# Antibody substitutions against a TRASH domain

The target is a TRASH domain-containing protein from unclassified Candidatus Omnitrophota.

Target sequence: MSHEGHGKASQEKSAAIDAGNKICPVTGEEIDEVAKATYEYEGKIYNFCCAGCIDEFKKEPQKYIDKVIQELESAKDAT

Starting antibody Fv: VH: EVQLLESGPGLVKPSQTLSLTCTVSGGSISSKSYFWSWIRQHPGKGLEWIGYIFHGDSTNYNPSLKSRVAMSVDTSKNQFSLTLSSVTAADTAVYYCARNRPKKSAFDIWGQGTLVTVSS VL: DIQMTQSPSSLSASVGDRVTIACRASQSVEKFLNWYQQKPGKAPKLLIYAASNLESGVPSRFSGSGSGTDFTLTISSVRPEDFATYFCQQNQEFPPTFGQGTKVDIK

Co-folded model of the target and the binder:
């Protein structure tokens, strides 16, 4: 079962960790994989519904990071 | 049905300030679901994005115009506005307001456009 | 800024022809590439977003393809109402930028 080509460690460029959010912190809407955009900030990769939302994130990163944290905490409590 | 309509003077003298208003009907300019933009089209040239306003108070402007542009909102009238200072003949264009839908990453609704001519 | 270059600048086609318009970005825009149609005296109208997604109400003869730097708009069988100018636009990187346009004329 061990083989190259599907390993998550095939790239050594970034140690950034996906924040795992499914809701765009800027619009409050679920992220569609068709138009999903990502942005790396302080070692984490944040997910957005569009590139324009990244522009808003860059203005006040902590504001939107707090929203991502709130989403993830709510998801833990849902089940 | 959401509709956008530009209004303002069609003729502006050089060095003056160009002022335009976009009236939105059928939707709210305060929605977090949309960005509200101004885009202009020069005669014989392509389209140039000017800037957006988001959620009534957050703005971003094209760096090429940033020193001369301001945008604002009047939520009671459901309108957003553009000012462009120190105009020259190079600012002659058709000016459009447009709605950007973040989930599409695209301008999905446009106003009809208004021609602004900068001339002595 | 990301420069968007369309080719050709203009073309002539007969009703029923297959029309292809190219758009090239100066650096990768991934799939954040849109296409608009503009008729004389009218505002642009969104046709395709995210490279290949058809906007609601747009006829299925329109299609888009590509990713990265090279993109194509195709009209499989051009209709009289399709004679217009077409623009590509990227939304990957601030500021959003447009191609210079491709005019599609009859004959």
């Amino acid at each position: 079962m061990s083989h190259e080509g599907h390993g998550k460690a095939s790239q050594e460029k970034s140690a950034a960790i996906d924040a795992g959010n499914k809701i765009c912190p800027v619009t409050g809407e679920e992220i569609d994989e068709v138009a999903k955009a990502t942005y790396e900030y302080e070692g984490k990769i944040y997910n957005f519904c569009c590139a324009g939302c990244i522009d808003e994130f860059k203005k006040e990163p902590q504001k939107y990071i707090d929203k991502v944290i709130q989403e993830l905490e709510s998801a833990k409590d849902a089940t | 049905e959401v509709q956008l309509l530009e209004s303002g003077p069609g003729l502006v003298k050089p060095s003056q300030t160009l002022s335009l208003t976009c009236t939105v009907s059928g939707g709210s300019i305060s929605s977090k679901s949309y960005f509200w933009s101004w885009i202009r089209q020069h005669p014989g040239k392509g389209l140039e994005w000017i800037g957006y306003i988001f959620h009534g108070d957050s703005t971003n402007y094209n760096p090429s115009l940033k020193s001369r542009v301001a945008m604002s909102v009047d939520t009671s009238k459901n309108q957003f506005s553009l000012t462009l200072s120190s105009v020259t003949a190079a600012d002659t264009a058709v000016y459009y307001c447009a709605r950007n839908r973040p989930k599409k990453s695209a301008f999905d609704i446009w106003g009809q456009g208004t021609l602004v001519t900068v001339s002595s | 800024d990301i420069q968007m270059t369309q080719s050709p600048s203009s073309l002539s086609a007969s009703v029923g022809d297959r029309v292809t318009i190219a758009c090239r970005a100066s650096q990768s825009v991934e799939k954040f590439l849109n296409w608009y149609q503009q008729k004389p005296g009218k505002a642009p109208k969104l046709l395709i977003y995210a490279a290949s997604n058809l906007e609601s109400g747009v006829p299925s003869r329109f299609s888009g393809s590509g990713s990265g730097t090279d993109f194509t708009l195709t009209i499989s069988s051009v209709r009289p109402e399709d004679f217009a100018t077409y623009f590509c636009q990227q939304n990957q990187e601030f500021p959003p930028t447009f191609g210079q346009g491709t005019k599609v004329d009859i004959k």

All structures and binding outcomes here are predicted, not measured. Numbering is sequential along each chain, and residues without a VH or VL label belong to the target.

## CDR-H1 and CDR-H2

The first trial puts phenylalanine in place of VH Ser33, threonine in place of VH Phe54 and serine in place of VH Thr59. The original residues respectively graze Glu29, rest against Val26 and Glu56, and make a backbone hydrogen bond with Lys59. This variant is expected to fall short of the starting design. No reliable binding arrangement emerges, and no single substitution can be blamed.

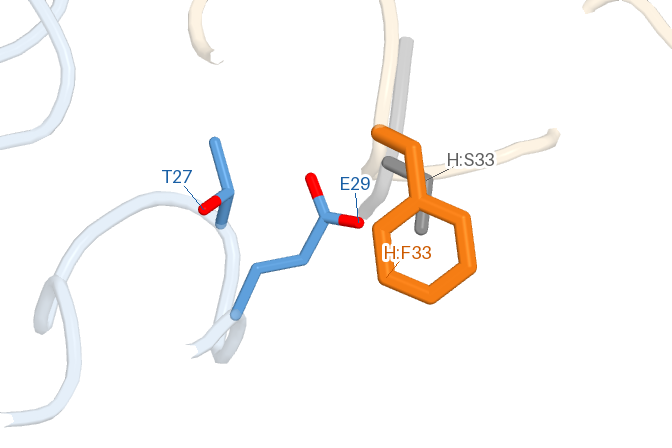
Phenylalanine in place of VH Ser33 near Thr27 and Glu29, with the old side chain gray, the new one orange and target residues blue. Here and below, any dashes link polar atoms that lie close in one sampled model; the text counts only contacts that most of the models share.

Next comes glutamate alone in place of VH Phe54, the ring against Val26 and Glu56. Predicted affinity decreases sharply, and the antibody's placement becomes uncertain. The substitution probably both removes nonpolar packing and brings a negative charge up to Glu56.

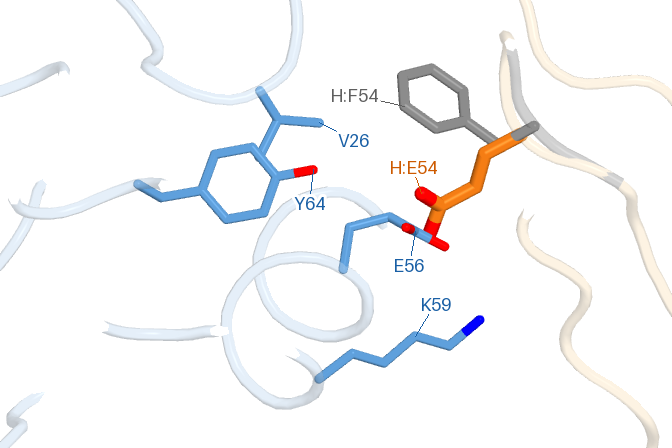
Glutamate in place of VH Phe54, overlaid on the earlier pose, with Val26, Glu56, Lys59 and Tyr64.

With aspartate in place of VH Ser33, which only brushes Glu29, the variant shows reduced binding in the model. The new carboxylate lies near that of Glu29, so repulsion is the likely cause.

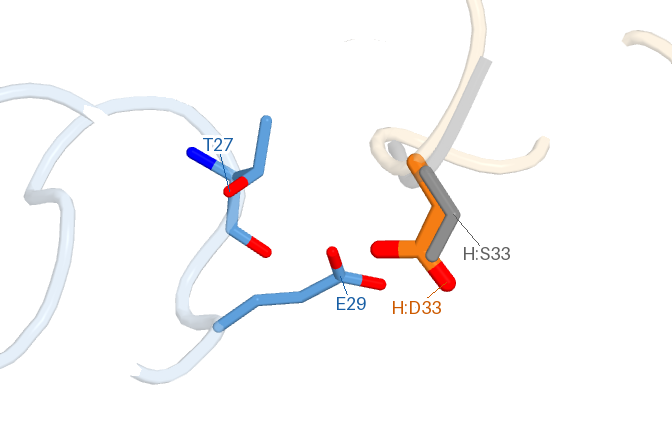
Aspartate in place of VH Ser33 near Thr27 and Glu29, with the old binder overlaid on the new pose.

Lysine in place of the same VH Ser33 brings the opposite charge toward Glu29. This form is predicted to perform on a par with the starting design, which is retained. The lysine leans on Glu29 without forming a salt bridge, while VL Phe94 loses contact with Asp55. Complementary charge evidently does not guarantee a gain.

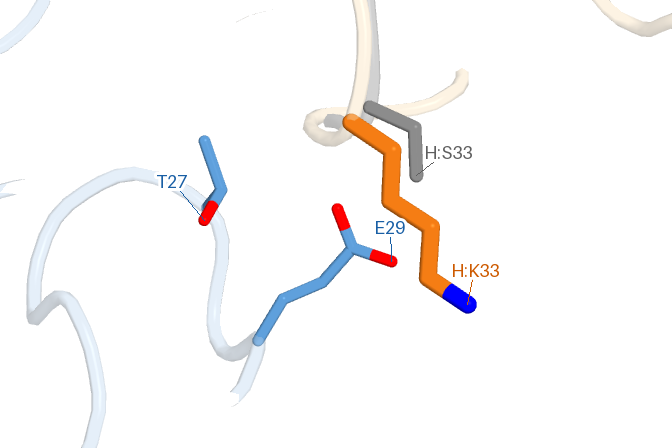
Lysine in place of VH Ser33, with Thr27 and Glu29.

The following trial combines tyrosine in place of VH Ser58, glutamine in place of VH Asn60 and aspartate in place of VL Phe32. The serine hydrogen-bonds to Glu56 and Lys59, the asparagine skims Asp55 and Lys59, and the phenylalanine covers Ala35 and Ala37. The modelled interaction is severely undermined, with no dependable pose. Lost hydrogen bonds and lost packing could both contribute.

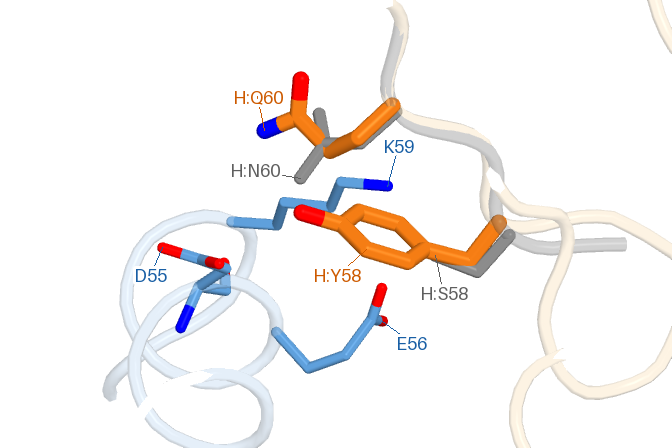
Tyrosine in place of VH Ser58 and glutamine in place of VH Asn60, overlaid on the earlier pose, with Asp55, Glu56 and Lys59.

If you put only asparagine in place of VH Ser58, the partner of Glu56 and Lys59, predicted binding goes down steeply. The complex again cannot be placed with confidence. Asparagine is also polar, so the site probably depends on serine's small size and hydroxyl position.

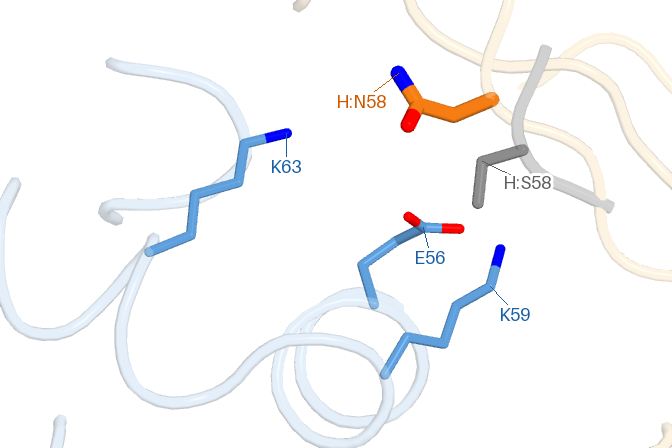
Asparagine in place of VH Ser58, with Glu56, Lys59 and Lys63.

## CDR-L2 and Val34

Given tyrosine in place of VL Asn53, which hardly reaches Val34, the variant is expected to surpass the starting design. The ring settles against Val34, plausibly covering nonpolar surface that asparagine leaves exposed. Elsewhere, VH Lys103 gains a salt bridge with Asp32, and VH Pro102 shifts from Cys50 to Cys53. This becomes the best design so far.

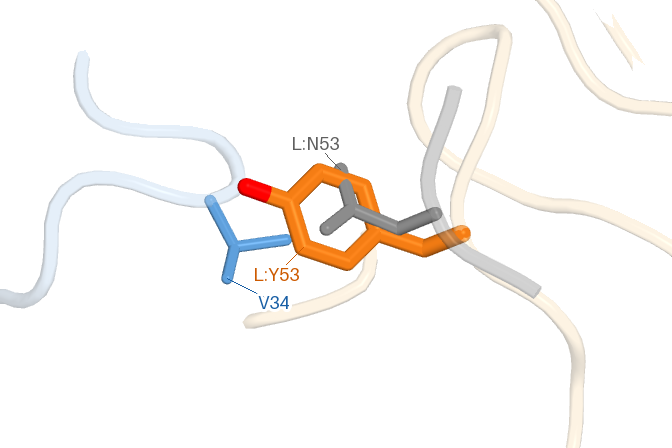
Tyrosine in place of VL Asn53, with Val34.

## Around the Asp55 and Glu56 helix

One trial puts glutamate in place of VH Phe35, leucine in place of VH Phe54 and leucine in place of VL Phe94. These rings lie against Glu56, against Val26 and Glu56, and against Asp55, respectively. Predicted affinity decreases greatly, and no trustworthy pose is found. Losing flat aromatic surfaces may matter, as may adding an acid near Glu56.

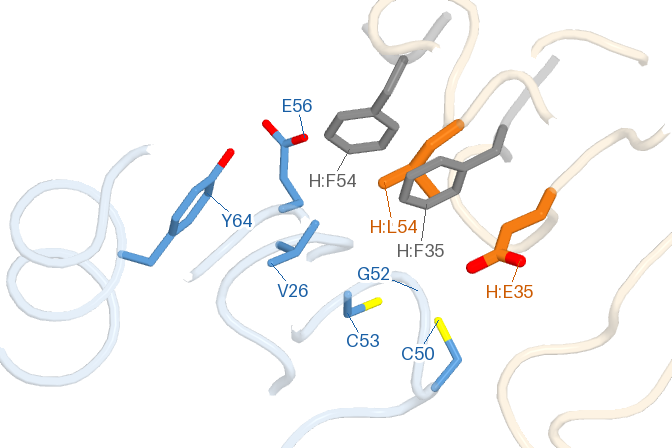
Leucine in place of VH Phe54 and glutamate in place of VH Phe35, with Val26, Cys50, Gly52, Cys53, Glu56 and Tyr64.

Another uses asparagine in place of VH Phe54, threonine in place of VH Ser58 and tyrosine in place of VL Phe94. The first two positions share Glu56, and the third touches Asp55. The variant shows greatly reduced binding in the prediction, with its orientation unresolved. Both VH positions have already proved sensitive alone, so this says little about the tyrosine.

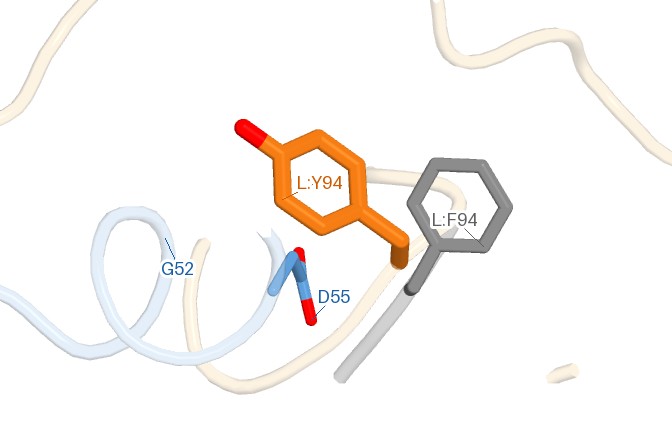
Tyrosine in place of VL Phe94, overlaid on the earlier pose, with Gly52 and Asp55.

Asparagine in place of VH Phe54 is then paired with tyrosine in place of VH Phe35 and tryptophan in place of VH Pro102. Both phenylalanines contact Glu56, while the proline sits against Thr27 and Cys53. This form is predicted to perform far worse than the best design so far and has no convincing pose. Besides the lost ring at VH position 54, tryptophan may crowd the site or reshape CDR-H3.

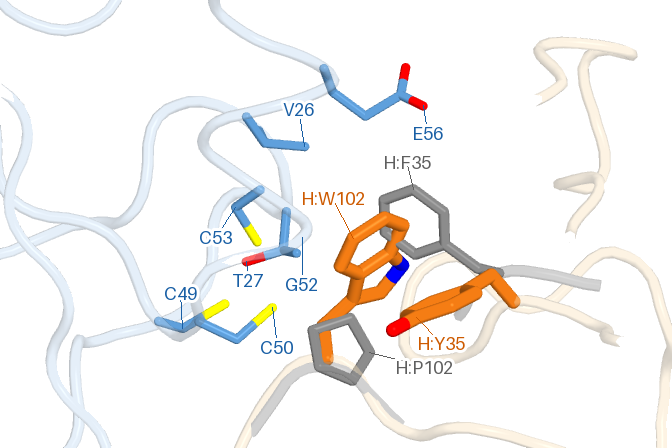
Tryptophan in place of VH Pro102 and tyrosine in place of VH Phe35, with Val26, Thr27, Cys49, Cys50, Gly52, Cys53 and Glu56.

## The target's loop backbone

The next substitution is isoleucine in place of VL Lys31, which hydrogen-bonds to the backbone of Glu33 and Val34. The modelled interaction is undermined. Isoleucine nestles against Val34 and Ala35, but its side chain cannot donate hydrogen bonds, and VH Lys103 loses its Asp32 salt bridge. New contacts, including a hydrogen bond from VH Ser33 to Glu29, apparently do not compensate.

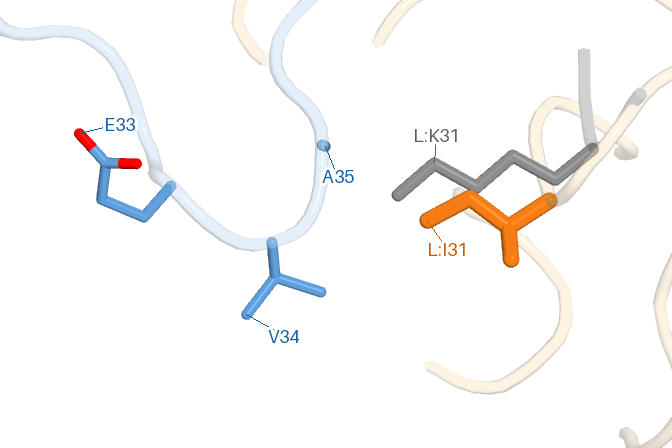
Isoleucine in place of VL Lys31, with Glu33, Val34 and Ala35.

Now take arginine in place of VH Lys32, with tyrosine in place of both VL Phe32 and VL Phe94. The old residues touch Thr27, Ala35 and Asp55, respectively. If you make these substitutions, predicted binding goes up, and all are carried forward.

The arginine hydrogen-bonds to the Val26 backbone, despite lying near the like-charged Lys63 and Lys67. VL Tyr32 bonds to the backbone of Ala35 and Lys36 and reaches Ala51, while VL Tyr94 adds contact with Gly52. Gaining hydrogen bonds while keeping the packing probably helps, though the credit cannot be divided.

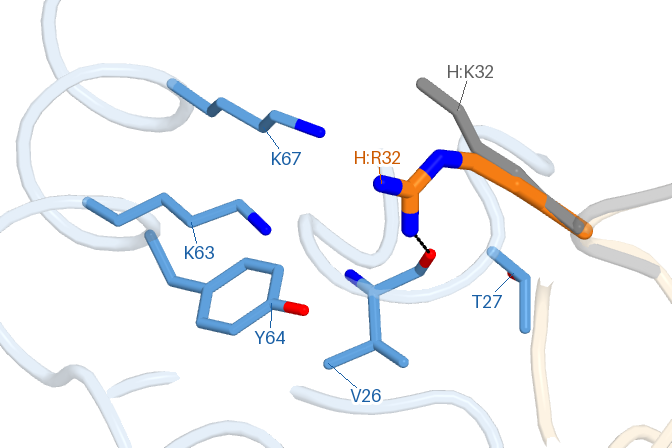
Arginine in place of VH Lys32, with Val26, Thr27, Lys63, Tyr64 and Lys67.

Given methionine in place of VH Arg32, which bonds to Val26 and rests on Thr27, the variant is expected to fall far short of the best design so far. Thr27 contact survives, but the hydrogen bond disappears, as does the salt bridge from VH Lys103 to Asp32. Arginine's polar tip seems to be worth more than relief from the nearby positive charges.

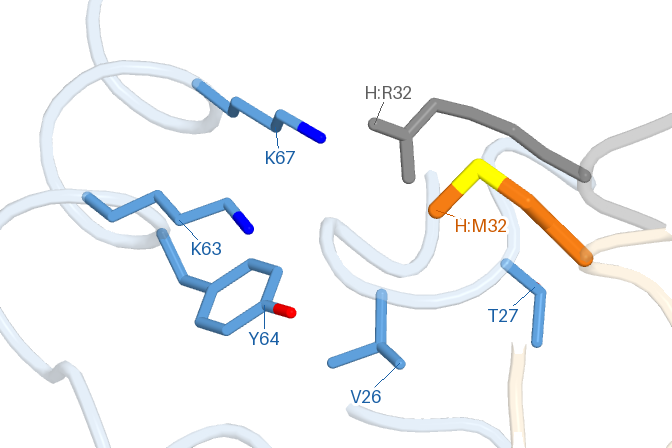
Methionine in place of VH Arg32, with Val26, Thr27, Lys63, Tyr64 and Lys67.

A further trial puts lysine in place of VH Arg32 and phenylalanine in place of VL Tyr32, both current backbone partners. It also puts phenylalanine in place of VH His55, which has no stable target contact. Predicted affinity decreases. The restored residues still touch the target but lack the backbone bonds, VH Lys103 loses its grip on Glu30 and Asp32, and VH Phe55 makes no lasting contact. This supports the value of those bonds without isolating either position.

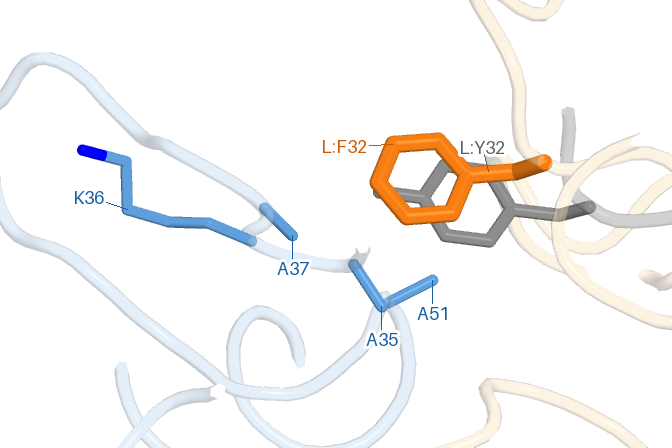
Phenylalanine in place of VL Tyr32, with Ala35, Lys36, Ala37 and Ala51.

## The CDR3 loops and their neighbors

Here phenylalanine goes in place of VH Asn100, tyrosine in place of VH Phe107 and leucine in place of VL Gln92. Neither old VH residue contacts the target consistently, and the glutamine just grazes Ala51. The variant shows improved binding in the model and becomes the best design so far. VH Phe100 now lies against Cys50, while VH Tyr107 has no steady contact and VL Leu92 stays marginal. Nonpolar packing at Cys50 is a plausible explanation, but it is not tested alone.

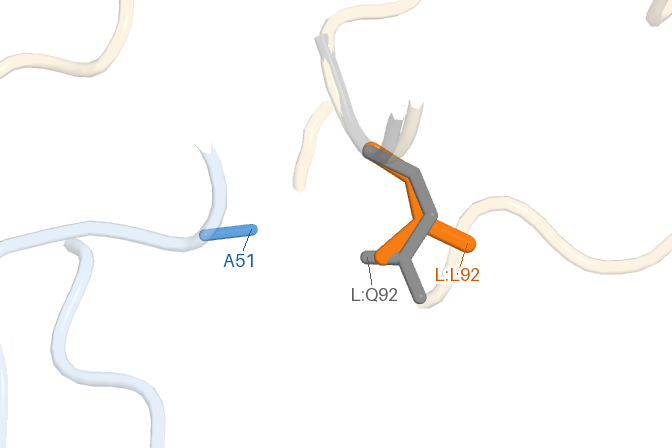
Leucine in place of VL Gln92, with Ala51.

Another combination has isoleucine in place of VH Ser33, tyrosine in place of VH Phe35 and aspartate in place of VL Ala50. The old residues brush Glu29, rest on Glu56 and sit against Val34, respectively. This form is predicted to perform far worse than the best design so far.

The isoleucine adds contact with Thr27 and the tyrosine with Cys53, but the aspartate leaves Val34 and only skims Ala35. VH Arg32 loses a hydrogen bond to Tyr64, and VH Lys103 its Asp32 salt bridge. An acid may suit the nonpolar Val34 patch poorly, although any of the substitutions could contribute.

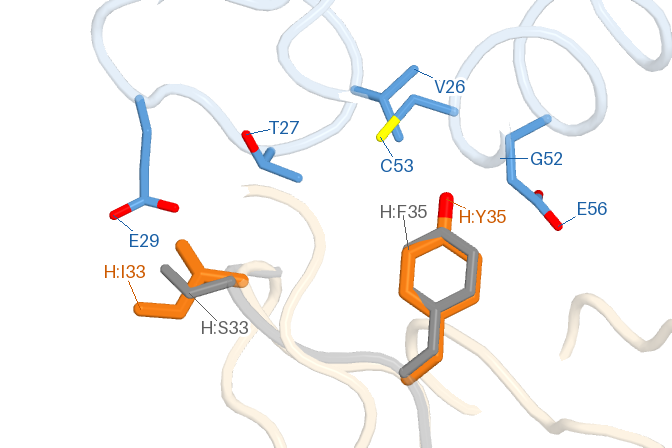
Tyrosine in place of VH Phe35 and isoleucine in place of VH Ser33, with Val26, Thr27, Glu29, Gly52, Cys53 and Glu56.

## The whole interface

The best design overall carries VH Arg32, Phe100 and Tyr107 with VL Tyr32, Tyr53, Leu92 and Tyr94. It is predicted to bind far better than the starting antibody, with a confidently modelled interface.

Final sequence: VH: EVQLLESGPGLVKPSQTLSLTCTVSGGSISSRSYFWSWIRQHPGKGLEWIGYIFHGDSTNYNPSLKSRVAMSVDTSKNQFSLTLSSVTAADTAVYYCARFRPKKSAYDIWGQGTLVTVSS VL: DIQMTQSPSSLSASVGDRVTIACRASQSVEKYLNWYQQKPGKAPKLLIYAASYLESGVPSRFSGSGSGTDFTLTISSVRPEDFATYFCQQNLEYPPTFGQGTKVDIK

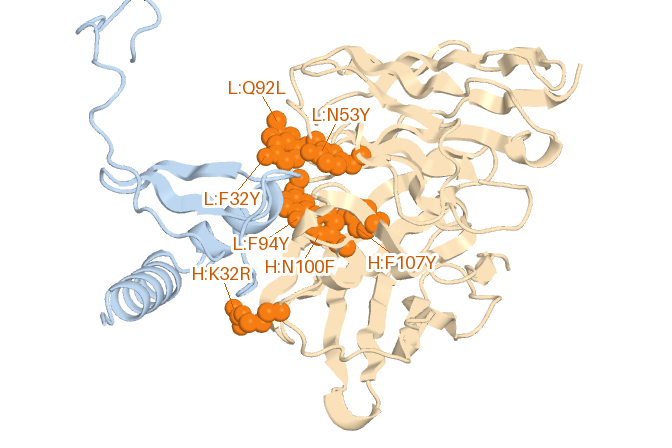
The final complex, with the target pale blue, the antibody pale orange and side chains that differ from the start as orange spheres.

Around Glu56, the predictions favor keeping the ring of VH Phe54 and the small hydroxyl of VH Ser58, alongside VH Phe35 and Tyr52. They favor hydrogen-bond donors facing the target's loop backbone: VH Arg32 at Val26, VL Lys31 at Glu33 and Val34, and VL Tyr32 at Ala35 and Lys36. The acidic Glu29 and Asp32 pair with the positive VH Arg101 and Lys103.

Aromatic cover for Val34 from VL Tyr53 is also favored. VH Phe100 at Cys50 and VL Tyr94 at Gly52 and Asp55 follow the same pattern, but are supported only in combinations. The predictions argue against placing acids beside Glu29 or Glu56, enlarging VH Ser58, or trading backbone hydrogen bonds for purely nonpolar contact.